User: Here are a bacterial methylmalonyl-CoA epimerase and a 79-residue minibinder.

Target: MKPPKQIEHIGIAVTDLNQSVEFYTNFLGFKLLGFEHIESEKVRVAFLEIGETRLELLEATSSDSPINHFIEKRGEGIHHIAFQVDNVVERLNFLKEQGIKLIHEIPKEGAHGNLVAFLNPKSTNGVLLEFCQPRLTDNEENH

Starting design: SVDLEAWRAAAQDAQEFNDDFMQFLIAFYTSAAAREKIRVSQSGLGEEEKRRRREELDRMAREFRREMEEKKREWDRRQ

How does the binder sit?

Reply: Its second helix supplies most of the interface. Binder F24 and F28 lie against target L128 and its surroundings, while binder D20 forms salt bridges with target K73 and R74, and binder R35 with target E56. The first helix rests W7 on target F118, and the third pairs R65 with target E41. All structures and binding effects here are computed, not measured.

User: Do D19E and D58L disrupt association with the target?

Reply: Yes, predicted association is severely disrupted. Binder D19, in helix 2, only grazes target H69, and D58, in helix 3, skims target H37, I38 and S40. One replacement lengthens an acid and the other removes a charge. The candidate has no reliable pose, which such light contacts do not explain.

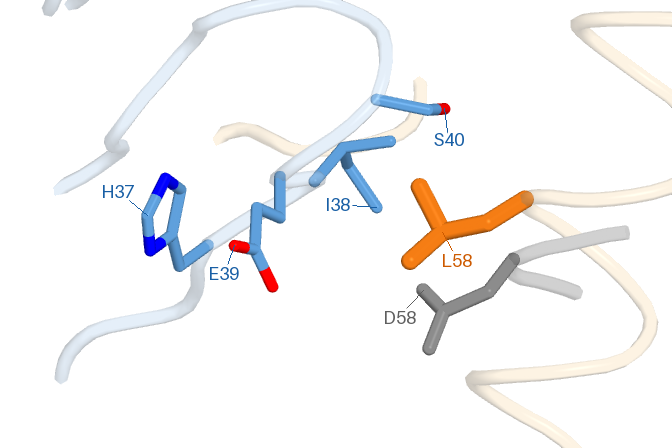
D58L overlaid on the earlier pose near target H37, I38 and S40, with the old side chain gray, the new orange and target residues blue. These views use one predicted model apiece and draw its polar contacts as dashes; the description keeps to bonds found in a majority of the models.

User: Would you expect D19G with A34T to destabilise the complex?

Reply: Yes, it is likely much destabilised, and the binder cannot be placed confidently. Binder A34 sits against target I38 and V45, where branched threonine may not fit. Glycine could also loosen helix 2.

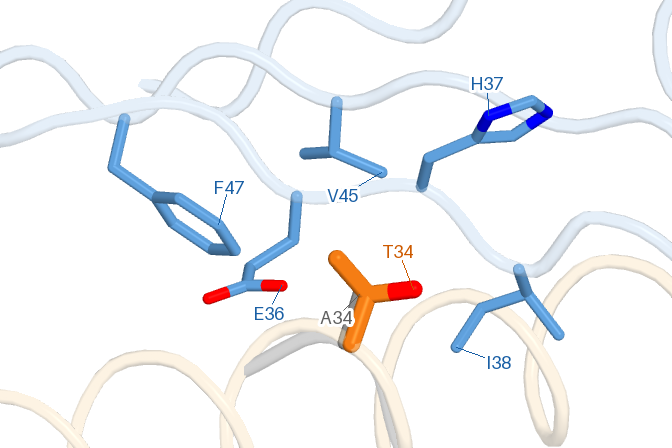
A34T overlaid on the earlier pose near target I38, V45 and F47.

User: Does the R62S candidate bind less well than the start?

Reply: No, it is predicted to bind better and becomes the working design. In helix 3, arginine leans on target S40, whereas serine just brushes S40 and E41. The binder shifts, bringing its A6 and W7 onto target V116, and W7 onto target E130. The gain may come from this reseating more than from serine's own contacts.

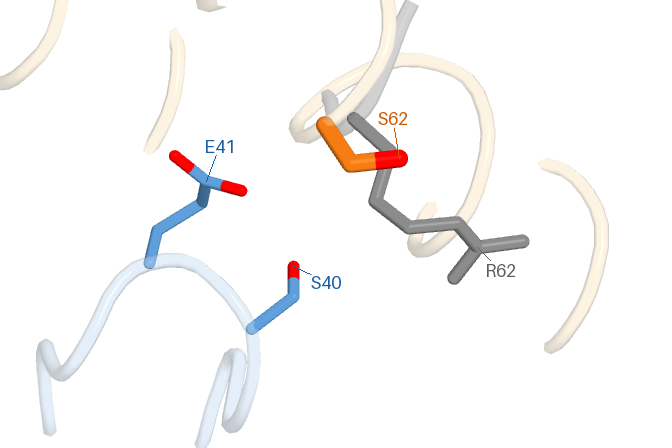
R62S beside target S40 and E41.

User: Do S31W and R35Y leave binding intact?

Reply: No, they greatly impair predicted binding, leaving no dependable pose. Binder R35 hydrogen-bonds to target H9, lies on F47 and pairs with E56, a salt bridge tyrosine cannot make. A turn away, tryptophan may overfill the space around S31, beside target L58 and H80.

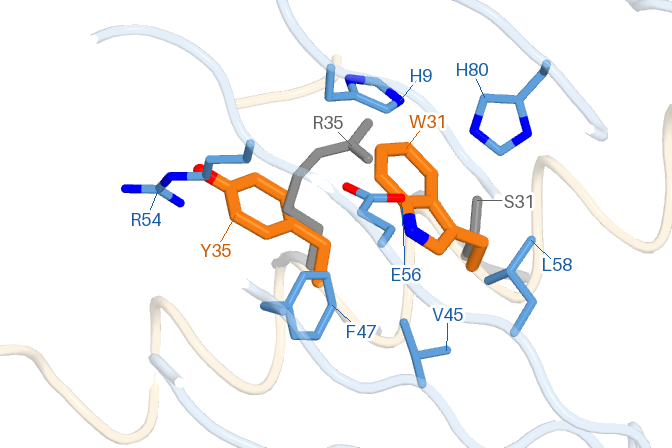
R35Y and S31W overlaid on the earlier pose near target H9, F47, E56 and H80.

User: Do D20N and A33K make the binder stickier?

Reply: No, it is modelled as far less sticky, with its placement uncertain. Binder D20 hydrogen-bonds to target H69 and attracts K73 and R74, so neutral asparagine would forfeit salt bridges. A33K adds a long, charged side chain near target I38 and may share the blame.

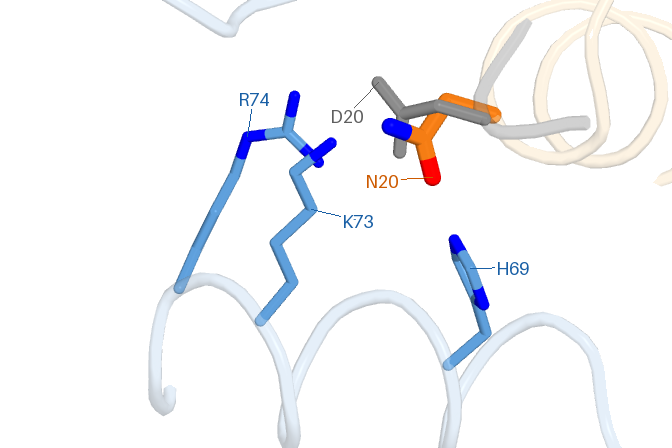
D20N overlaid on the earlier pose near target H69, K73 and R74.

User: Do A14W and R35L disrupt association?

Reply: Yes, computed association suffers badly, and no convincing pose emerges. Leucine cannot reproduce the polar bonds from binder R35 to target H9 and E56. Tryptophan also adds bulk at a loop position that scarcely reaches target I103, so the cause is not isolated.

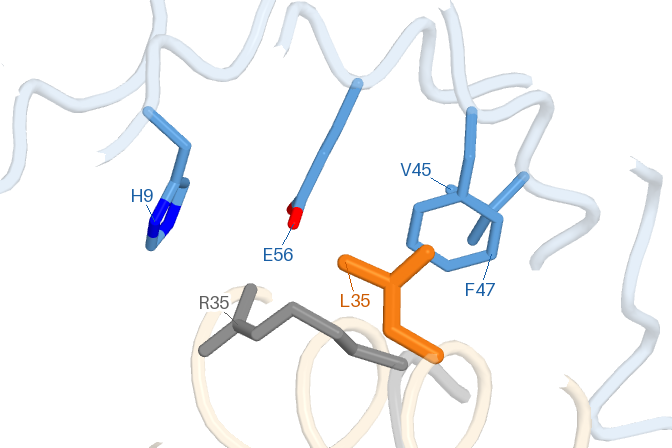
R35L overlaid on the earlier pose near target H9, F47 and E56.

User: Would you expect I26L with A61R to destabilise the complex?

Reply: Yes, a large destabilisation is expected, with no trustworthy pose. Binder I26 rests on target P66, and leucine branches differently. In helix 3, A61 lies at the edge of target I38 and E41, where arginine might be crowded despite the nearby acid.

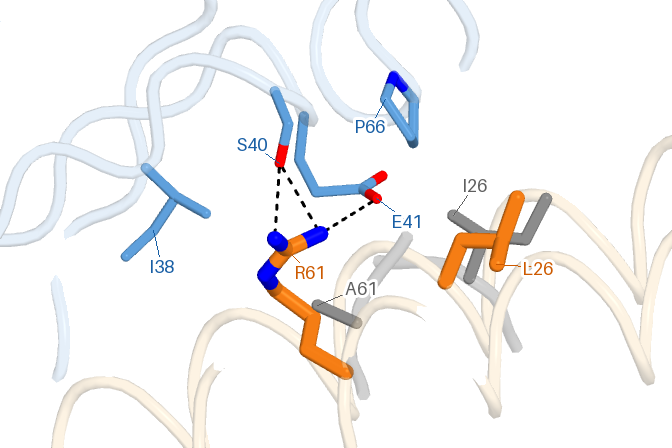
A61R and I26L with target I38, E41 and P66.

User: Does the D20W candidate bind less well than the working design?

Reply: Yes, far less well in the prediction. Tryptophan still touches target K73 but loses the hydrogen bond to H69 and the salt bridges to K73 and R74. The binder shifts, its E36 reaching target H112 while its A6 and W7 leave target V116. This lone replacement suggests that the basic patch favors a small acid.

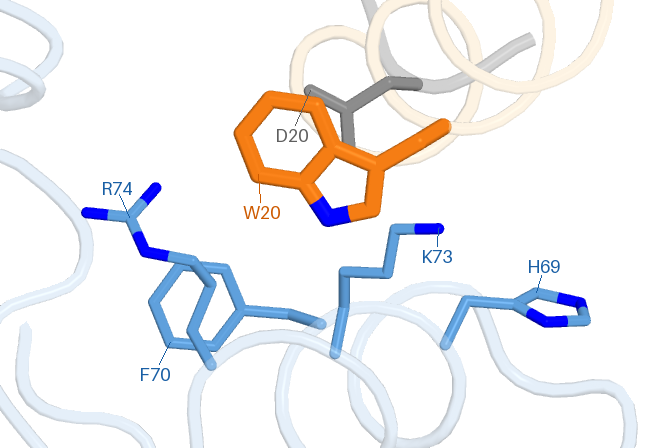
D20W beside target H69, K73 and R74.

User: Does E16H leave binding intact?

Reply: No, predicted binding is heavily impaired, and the pose becomes unreliable. Binder E16, in the loop before helix 2, forms a salt bridge with target K101. Mostly neutral histidine probably cannot replace that attraction.

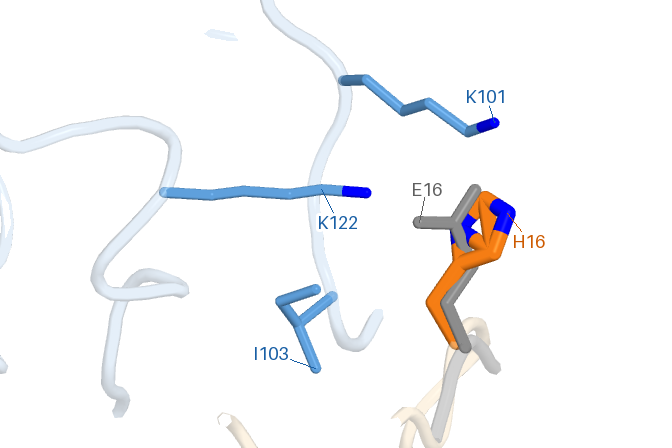
E16H overlaid on the earlier pose near target K101, I103 and K122.

User: Do A11L and R65E make the binder stickier?

Reply: No, it is computed to be much less sticky, without a credible pose. Binder R65 pairs with target E41, so glutamate likely turns attraction into repulsion. A11L enlarges a helix 1 residue that just meets target F118 and could contribute.

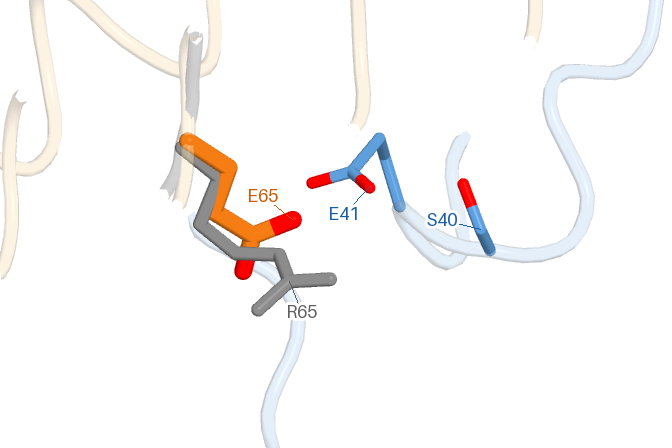
R65E overlaid on the earlier pose near target S40 and E41.

User: Do Q23T and F28Y disrupt association?

Reply: Yes, modelled association is strongly disrupted. In helix 2, shorter threonine keeps target H69 but loses P66. Tyrosine keeps target H80 and L128, adds F118 and hydrogen-bonds to E130. However, binder D20 loses its hydrogen bond to target H69, and binder R35 approaches the like-charged target R54. These costs may outweigh the added contacts, though neither replacement can be singled out.

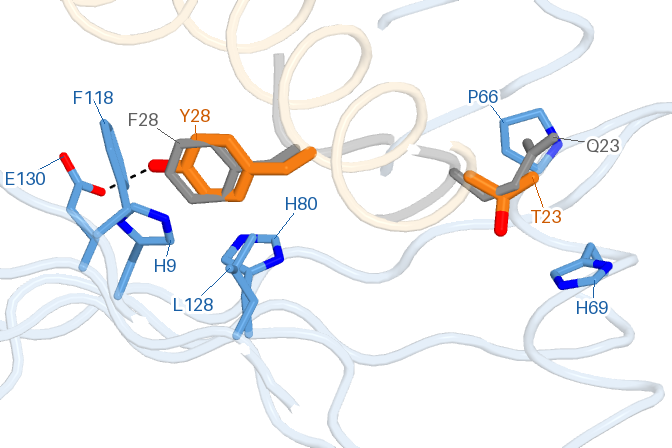
F28Y and Q23T with target P66, H69, H80, F118 and E130.

User: Would you expect D3G with D58Y to destabilise the complex?

Reply: Yes, it is likely far less stable, and its geometry is uncertain. Binder D3, near the amino terminus, contacts target G110, and glycine removes that side chain. Tyrosine may be too bulky where binder D58 skirts target H37, I38 and S40.

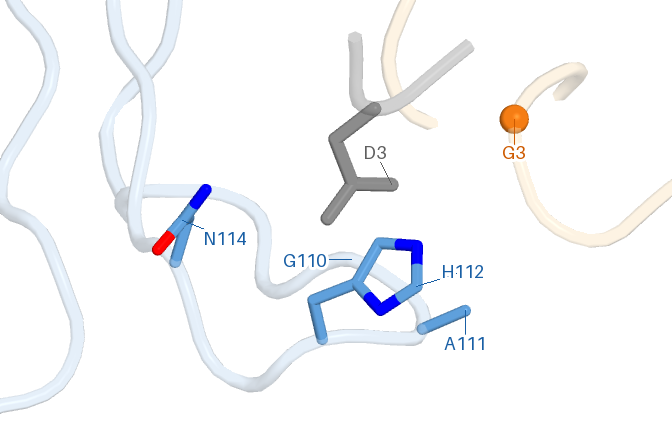
D3G overlaid on the earlier pose near target G110, A111 and H112.

User: Does the candidate with F21L and I38L bind less well than the working design?

Reply: No, it is predicted to bind better, and both helix 2 replacements carry forward. Binder L21 keeps target I103 but lets go of P121. Binder L38 retains target G34, E36 and F47 and adds L33. That extra hydrophobic packing may help, although the two effects cannot be separated.

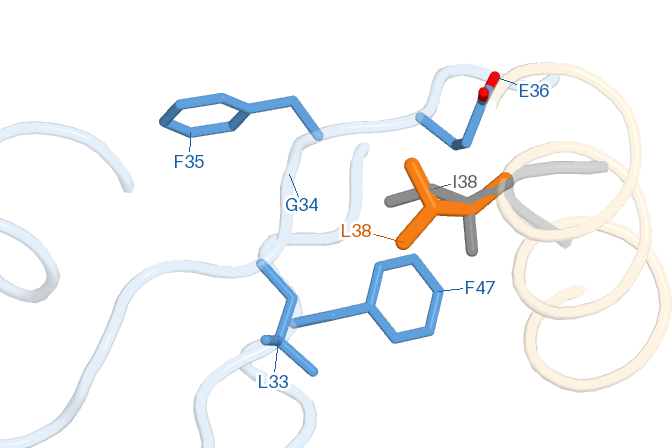
I38L beside target L33, G34, E36 and F47.

User: Do N18D and F28S leave binding intact?

Reply: Yes, and they improve predicted binding, so both join the working design. In the binder's loop, N18 hardly reaches target K122, whereas aspartate forms a salt bridge with it. Serine trades phenylalanine's packing against target H80, L128 and E130 for a hydrogen bond to E130. Binder D3 also gains a salt bridge with target R135. Any of these polar pairings could contribute.

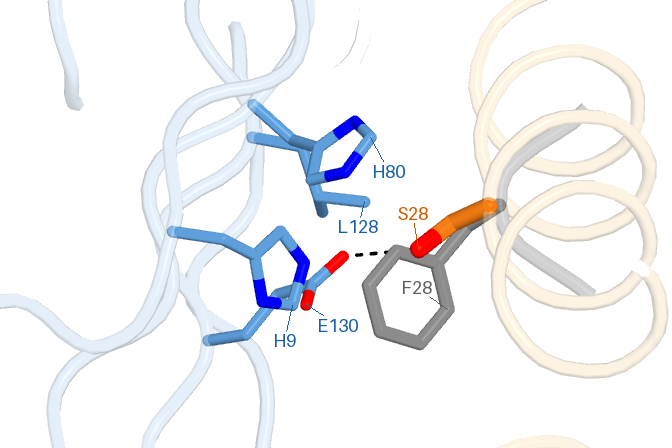
F28S beside target H80, L128 and E130.

User: Does D3E make the binder stickier?

Reply: No, it is predicted to be about equally sticky, so D3 stays. The longer acid loses the salt bridge to target R135 and only grazes V116. Binder V2 settles against target L115 and R135, perhaps compensating.

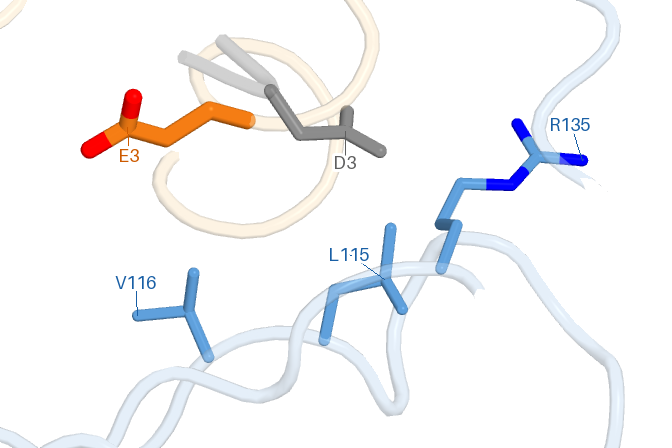
D3E with target L115, V116 and R135.

User: Do D13E and S62R disrupt association?

Reply: No, computed association is essentially unaffected, and neither is kept. In helix 1, glutamate exchanges hydrogen bonds to target H104 and the E105 backbone for packing against E105. Arginine regains target S40. Since serine was favored earlier, either D13E offsets the reversal or position 62 matters less in this background.

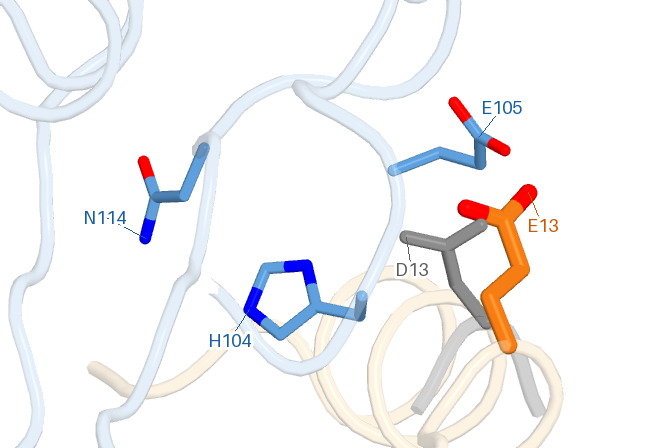
D13E beside target H104 and E105.

User: Which design is best overall?

Reply: The one carrying N18D, F21L, F28S, I38L and R62S. It is predicted to bind far better than the start, with a confidently modelled interface.

Final design: SVDLEAWRAAAQDAQEFDDDLMQFLIASYTSAAAREKLRVSQSGLGEEEKRRRREELDRMASEFRREMEEKKREWDRRQ

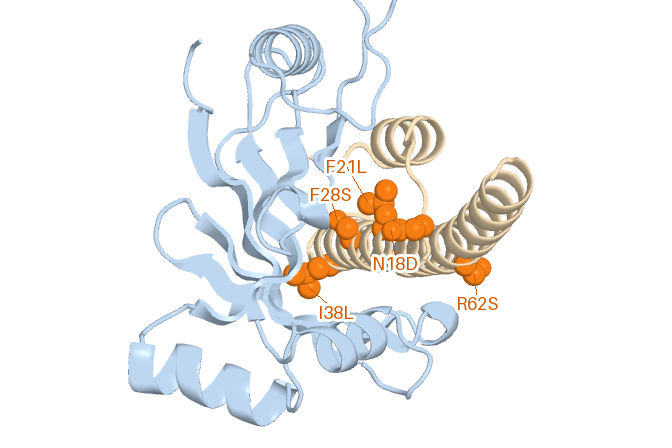
The final complex, with the target pale blue, the binder pale orange and side chains that differ from the start as orange spheres.

User: What does this target want from a binder?

Reply: The predictions favor matched charges around a hydrophobic centre. The clearest cases are binder acids at 16 and 20, facing target K101 and the K73/R74 patch. Paired replacements also point to arginines at 35 and 65, for target E56 and E41, and aspartate at 18, for target K122.

Along helix 2, the favored design has F24, never varied here, against target F70 and L128. It keeps small residues at 31 and 34, with leucines at 21 and 38 and a serine at 28 bonding to target E130. Serine at 62 helps in at least one background, while positions 3 and 13 appear to accept either acid.

The predictions argue against neutralising or reversing the charges at 16, 20, 35 and 65. More tentatively, they discourage bulk at lightly touching positions such as 11, 14, 31, 33, 58 and 61, where little contact need not mean spare room.